# Designing a nanobody against an ABM domain-containing protein

The target is an ABM domain-containing protein from Actinomycetes.

Target sequence: MPYFVEFVHYRTDLPEDRLVALRSAAILAVRDAHPDLLSVPALSRGEDGSWTDVWIYRTQEAAEKANAGAGDIPEFTAFAGALSGVEITAGHMPESAVSPL

Starting nanobody, numbered sequentially along the chain: QVQLQESGGGLVQAGGSLRLSCAAAGRTSGIFLRGWFRQAPGKEREFVGTMLWVYGSAYYADSVKGRFIISRDNAKNTVYLQMNSLKPEDTAVYYCAASEKYDRDNEDKYYWGQGTQVTVSS

Backbone model:
Amino acid sequence: MPYFVEFVHYRTDLPEDRLVALRSAAILAVRDAHPDLLSVPALSRGEDGSWTDVWIYRTQEAAEKANAGAGDIPEFTAFAGALSGVEITAGHMPESAVSPL
Amino acid sequence: QVQLQESGGGLVQAGGSLRLSCAAAGRTSGIFLRGWFRQAPGKEREFVGTMLWVYGSAYYADSVKGRFIISRDNAKNTVYLQMNSLKPEDTAVYYCAASEKYDRDNEDKYYWGQGTQVTVSS
């Protein structure tokens, strides 16, 4: 089955190190509750200061479950609360498209 | 399939406030966007605002920014529209909307409630 990939675009007033710290805590807590969050491999800052954040789930159904439950996870809500202008695009990634990093 | 039920419409004087509610039932996993559209008599349905459910991030039409606030109650599976400083031009049938897609403006991708009438008297 293909992986489900979310490209999360947002802005924040946080310094980079504070953003990364909140994000790291959110990833750990979400993965603990939703073990099919497989990888969160990239956080990229664009030239306009916005961020693109990549979240990879084993399946679309796993992402749907995590999306339904993440609002009850304190570390995620702390991270999400520091963000503005959040937009998501999503798609399916063939399992054979995985590359080393 | 998701089922949506609006409530809270009614008659209010200009400058007044109303809060609309929309409870979701049935299959709600996979609903990424929840929000509101409206349709005035003789006009096309227009976007009011949506919330990206997981992040709680709301986006609004320019005509309602600063006056309308979308909120949620995750435990009740309910989205709200707080409408403040109402004007006669806000008179419309308000529809709760839900989408399995992240595209906020594409009406073809929404599930719809039955609608609730809001009438703002001058």
């Amino acid at each position: 089955m293909p992986y489900f990939v979310e490209f999360v675009h947002y802005r924040t007033d946080l310094p980079e190190d504070r953003l990364v710290a909140l994000r790291s805590a959110a990833i750990l807590a979400v993965r603990d509750a939703h073990p099919d969050l497989l990888s969160v491999p990239a956080l990229s800052r664009g030239e306009d200061g916005s961020w693109t954040d990549v979240w990879i789930y084993r399946t679309q159904e796993a992402a749907e479950k995590a999306n339904a439950g993440a609002g009850d996870i304190p570390e995620f809500t702390a991270f999400a609360g520091a963000l503005s202008g959040v937009e998501i695009t999503a798609g399916h990634m063939p399992e054979s498209a995985v590359s080393p990093l | 399939q998701v089922q949506l039920q609006e409530s809270g419409g009614g008659l209010v004087q200009a400058g007044g406030s109303l809060r609309l509610s929309c409870a979701a039932a049935g299959r709600t996993s996979g609903i990424f966007l929840r929000g509101w559209f409206r349709q005035a008599p003789g006009k096309e349905r227009e976007f009011v605002g949506t919330m990206l459910w997981v992040y709680g991030s709301a986006y609004y039409a320019d005509s309602v920014k600063g006056r309308f606030i979308i909120s949620r109650d995750n435990a009740k599976n309910t989205v709200y529209l707080q409408m403040n400083s109402l004007k006669p031009e806000d008179t419309a049938v308000y529809y709760c909307a839900a989408s399995e897609k992240y595209d906020r403006d594409n009406e073809d991708k929404y599930y719809w409630g039955q609608g609730t009438q809001v009438t703002v008297s001058s």

Nothing here is measured: every structure and every effect on binding is a prediction.

## The CDR loops against strand and helix

Q: In round 1, would the binder mutations Leu52Thr and Tyr102Glu leave binding unaffected?

A: No, predicted binding drops sharply, and no reliable pose emerges. In the parent, CDR2's Leu52 packs against target Val86 and Ile88, while CDR3's Tyr102 hydrogen-bonds to target Glu6 and covers Ile88 and Ala90. Threonine offers less hydrophobic surface, and glutamate may repel Glu6.

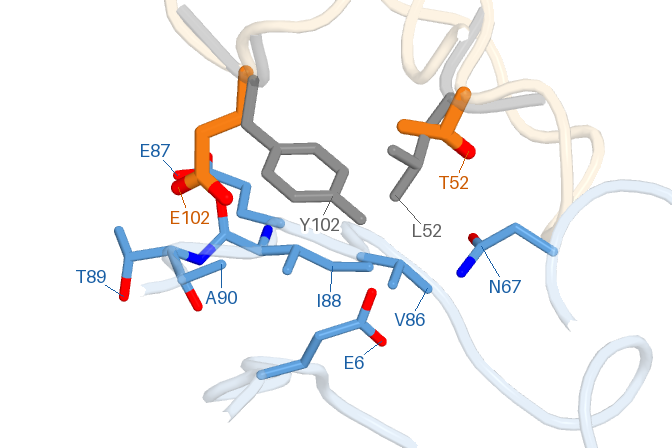
Leu52Thr and Tyr102Glu overlaid on the parent's pose near Glu6, Val86 and Ile88, with old side chains gray, new ones orange and target residues blue. The close-ups each come from a single predicted structure, whose polar contacts are dashed; the text follows the consensus of the predictions, so the two can differ.

Q: Do Phe32Val and Tyr102Phe improve binding in round 2?

A: No, the prediction is far worse, with no dependable pose. CDR1's Phe32 normally rests on the target's helical Glu64 and Asn67. Phenylalanine at 102 keeps the ring but cannot hydrogen-bond to target Glu6, though either mutation could be responsible.

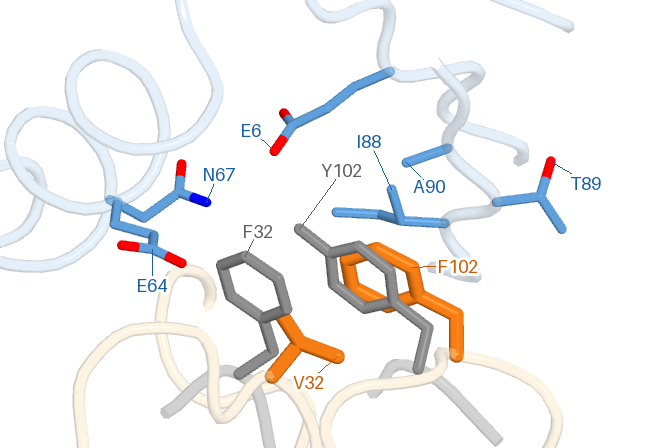
Phe32Val and Tyr102Phe near target Glu6, Glu64, Asn67 and Ile88.

Q: How should round 3's Gly30Lys and Tyr55Arg rank against the parent?

A: Far below it in predicted binding, with placement uncertain. CDR1's Gly30 only grazes target Glu64, but CDR2's Tyr55 nestles among target Val8, Phe76, Ala80, Leu83, Val86 and Ile88. Such greasy surroundings probably suit a charged arginine poorly.

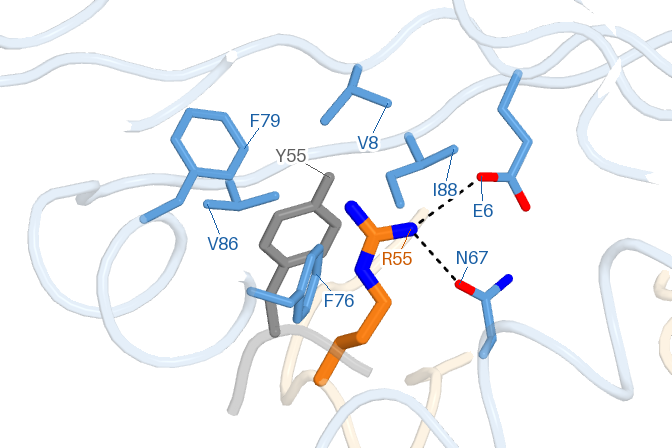
Tyr55Arg near target Val8, Phe76, Val86 and Ile88.

Q: Would round 4's Phe32Ser and Asp105Tyr leave binding unchanged?

A: No, modelled binding falls steeply and the pose becomes unreliable. Serine removes the ring that lies against target Glu64 and Asn67, while CDR3's Asp105 has no lasting target contact to lose. The pairing leaves the cause open.

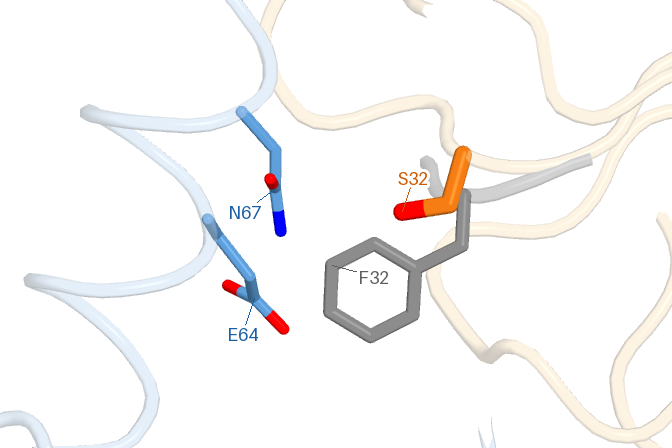
Phe32Ser beside target Glu64 and Asn67.

Q: Do Val54Ile and Arg104Ala help in round 5?

A: No, expected binding is much worse, without a convincing pose. CDR2's Val54 fits against target Asn67 and Phe76, where isoleucine might be crowded. Alanine also removes the salt bridge from CDR3's Arg104 to target Glu87.

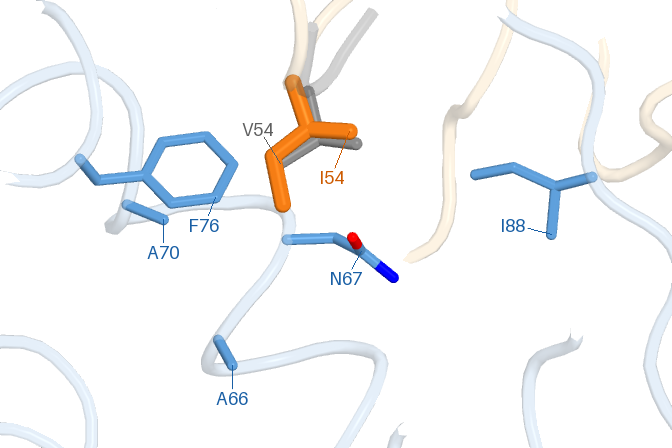
Val54Ile near target Asn67, Ala70 and Phe76.

Q: Where does round 6's Phe32Thr and Lys101Gly variant rank?

A: Above the parent in predicted binding, so it becomes the new parent. Thr32 gives up the packing on target Glu64 and Asn67, and CDR3 position 101 makes no regular target contact before or after. The contacts don't explain the gain, but the ring at 32 appears dispensable here.

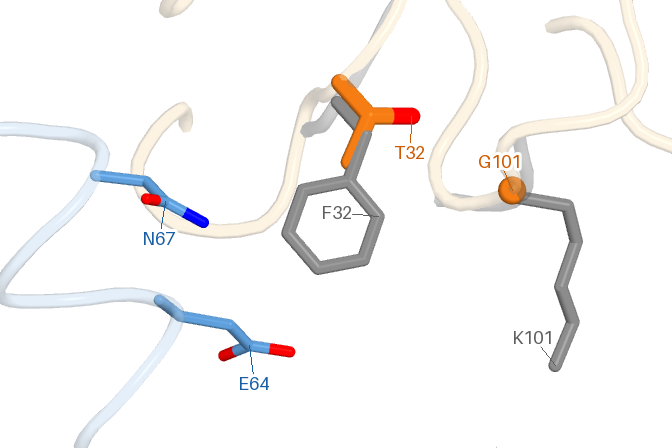
Phe32Thr and Lys101Gly, with target Glu64 and Asn67.

## Around the target's Gly85–Ala90 stretch

Q: Would round 7's Ser29Phe and Ser57Thr leave binding as it is?

A: No, predicted binding drops. CDR1's Ser29 merely brushes target Glu64 and Ala68, whereas phenylalanine packs on Glu61, Glu64 and Lys65. In CDR2, Thr57 touches target Gly85 and Val86 but loses serine's hydrogen bond to the Val86 backbone. Extra packing on charged residues may not repay that loss.

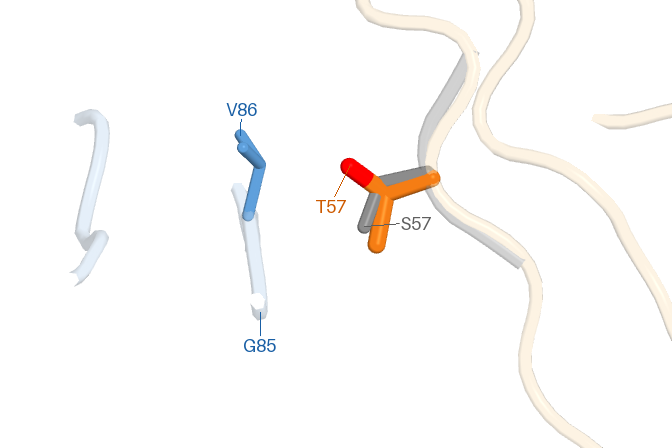
Ser57Thr beside target Gly85 and Val86.

Q: Do Tyr59Met and Tyr102Lys improve binding in round 8?

A: No, it is predicted to be far worse, with no settled pose. CDR2's Tyr59 packs on target Gly85 and Glu87 and hydrogen-bonds to the Gly85 backbone, a bond methionine cannot replace. Lys102 could in principle pair with target Glu6, but has no ring to cover Ile88 and Ala90.

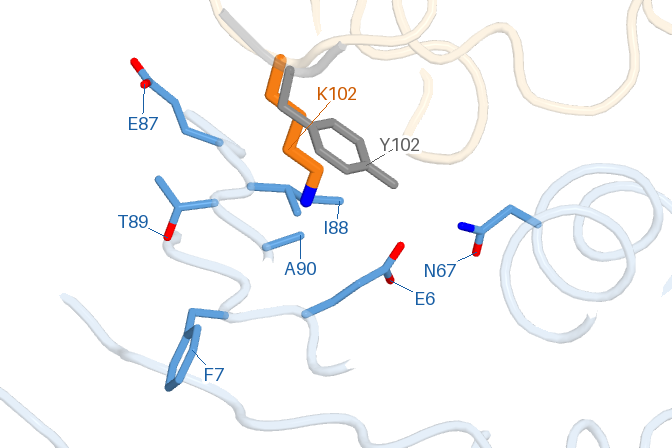
Tyr102Lys overlaid on the parent's pose near target Glu6, Ile88 and Ala90.

Q: How do round 9's Leu52Phe and Tyr102Ala compare with the parent?

A: Far below it in modelled binding, with no trustworthy placement. Phenylalanine may fit target Val86 and Ile88 less well than leucine. Alanine strips position 102 of both its ring and its bond to target Glu6.

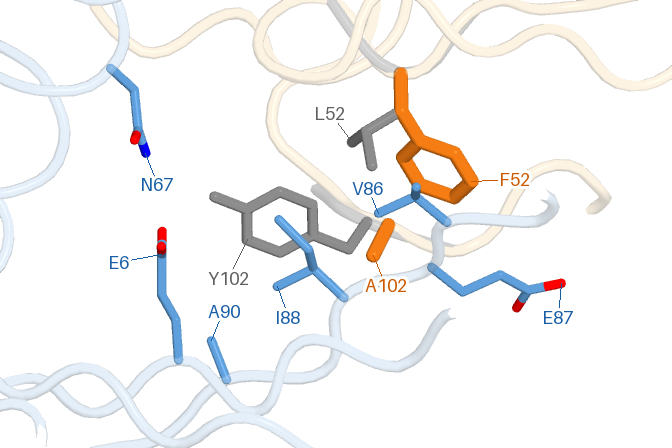
Leu52Phe and Tyr102Ala overlaid on the parent's pose near target Glu6, Val86 and Ile88.

Q: Would round 10's Ser57Gln and Tyr59Met leave binding unaffected?

A: No, expected binding plunges and the pose is in doubt. The parent's side chains hydrogen-bond to the target backbone at Val86 and Gly85. Glutamine may be too long to keep the first bond, and methionine lacks the hydroxyl for the second.

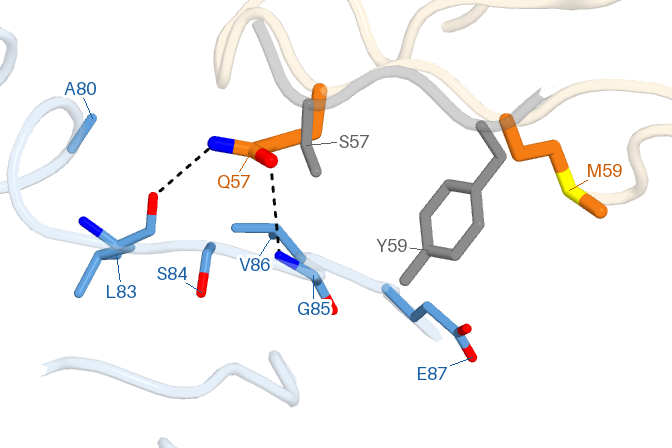
Ser57Gln and Tyr59Met near target Gly85, Val86 and Glu87.

## The hydrophobic patch and its rim

Q: Do Leu52Trp and Tyr55Val strengthen binding in round 11?

A: No, the prediction is much worse, and no clear pose forms. Tryptophan adds bulk where Leu52 meets target Val86 and Ile88, while valine is probably too short to span Tyr55's hydrophobic patch.

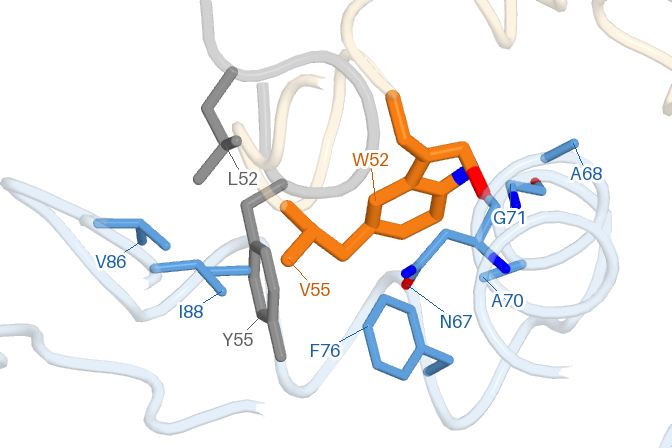
Leu52Trp and Tyr55Val near target Phe76, Val86 and Ile88.

Q: Where do Leu52Met and Tyr55Phe rank in round 12?

A: Far below the parent in predicted binding, again without a reliable pose. Both mutations are conservative, and both original residues pack on target Val86 and Ile88. Leucine's branched shape or tyrosine's hydroxyl may matter, although Tyr55 shows no hydrogen bond to the target.

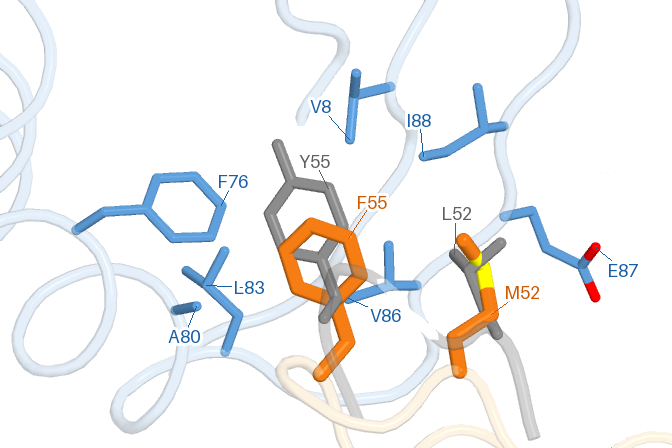
Leu52Met and Tyr55Phe near target Val8, Phe76, Val86 and Ile88.

Q: Would round 13's Ser57Asp and Tyr102Asn leave binding unchanged?

A: No, computed binding falls sharply, with placement unresolved. Aspartate cannot donate a hydrogen bond to the target's Val86 backbone as serine can. Asparagine probably falls short of target Glu6 and covers less of Ile88 and Ala90.

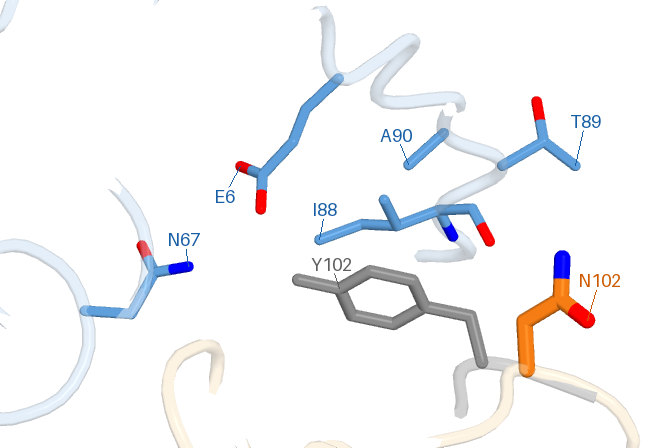
Tyr102Asn overlaid on the parent's pose near target Glu6, Ile88 and Ala90.

## CDR1 and CDR2 across the site

Q: Do Thr32Phe and Arg34Met improve binding in round 14?

A: No, predicted binding is far worse. Phe32 regains its packing on target Glu64 and Asn67, and Tyr102 adds packing on target Glu6, so the contacts don't explain the loss. CDR1 position 34 makes no steady target contact either way, though arginine might support the binder's loops.

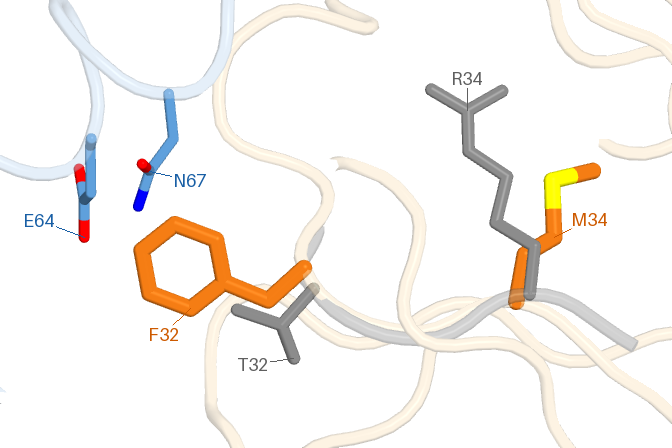
Thr32Phe and Arg34Met, with target Glu64 and Asn67.

Q: How should round 15's Arg27Asn and Tyr59Arg rank?

A: Above the parent in predicted binding, and both are carried forward. In CDR1, Asn27 gives up arginine's salt bridge to target Glu64. Arg59 trades tyrosine's packing and Gly85 backbone bond for a salt bridge with target Glu87. The binder's Arg104 also gains packing on Glu87 and a hydrogen bond to the target's Val86 backbone. Two arginines around one glutamate plausibly explain the gain, though neither mutation is tested alone.

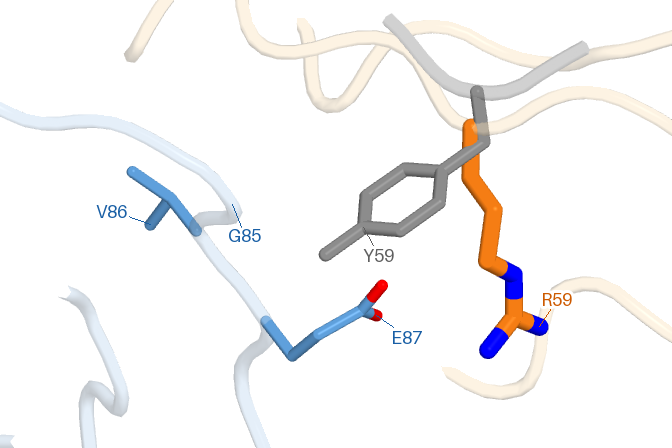
Tyr59Arg beside target Gly85, Val86 and Glu87.

Q: Would round 16's Tyr55Trp and Ser57Thr leave binding unaffected?

A: No, modelled binding drops steeply. The new tryptophan keeps most of tyrosine's contacts, losing target Ala80 while reaching Phe79 and the target's own Trp55, and Tyr102 adds packing on target Glu6. Thr57 again touches target Gly85 and Val86 without the backbone hydrogen bond. That lost bond or the larger ring's fit could be the cost.

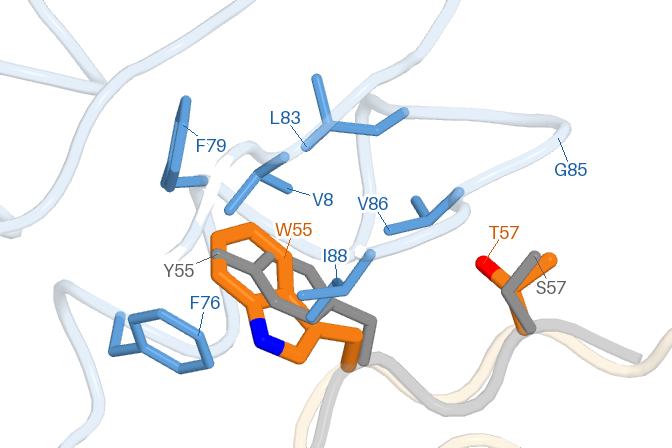
Tyr55Trp and Ser57Thr near target Phe76, Phe79, Gly85 and Val86.

Q: Do Leu52Ile and Tyr55Gly improve binding in round 17?

A: No, the prediction is far worse, with no credible pose. Isoleucine shifts the branch facing target Val86 and Ile88, and glycine removes the side chain that fills the hydrophobic patch, the likelier problem.

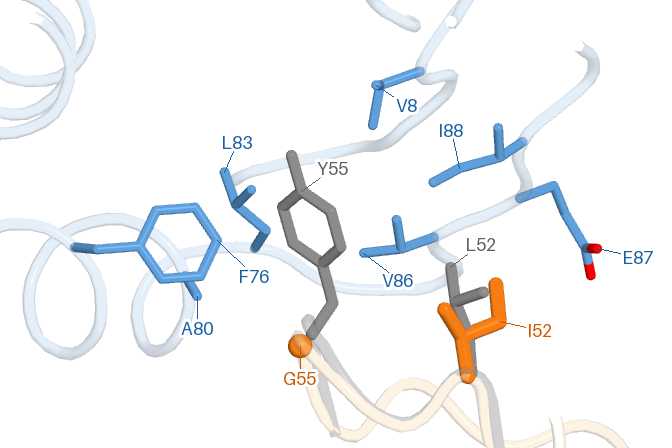
Leu52Ile and Tyr55Gly overlaid on the parent's pose near target Phe76, Val86 and Ile88.

## What this target wants

The best design comes from round 15 and carries Arg27Asn, Phe32Thr, Tyr59Arg and Lys101Gly. It is predicted to bind far better than the start, with a confidently modelled interface.

Final sequence: QVQLQESGGGLVQAGGSLRLSCAAAGNTSGITLRGWFRQAPGKEREFVGTMLWVYGSARYADSVKGRFIISRDNAKNTVYLQMNSLKPEDTAVYYCAASEGYDRDNEDKYYWGQGTQVTVSS

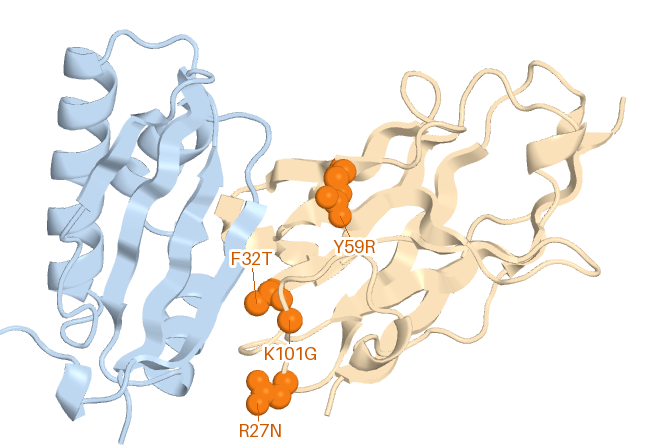
The whole final complex, with the target pale blue, the binder pale orange and side chains that differ from the start as orange spheres.

The predictions favor a hydrophobic CDR2 core: Tyr55 in the target's patch of Val8, Phe76, Ala80, Leu83, Val86 and Ile88, flanked by Leu52 on Val86 and Ile88 and Val54 on Asn67 and Phe76. In CDR3 they favor Tyr102, which covers target Ile88 and Ala90 and, in this design, hydrogen-bonds to both Glu6 and Asn67.

At the rim, they favor a small hydrogen-bond donor, Ser57, against the target's Val86 backbone, and positive side chains, Arg59 and Arg104, at target Glu87. CDR1's contacts with the target helix appear expendable.

The predictions argue against resizing the core side chains, adding charge to them, or giving up the bonds made by Ser57, Tyr102 and Arg104. Every variant altering position 52, 54, 55, 57, 102 or 104 fares worse, even with conservative swaps, though mutations always come in pairs, so each residue's share remains an inference.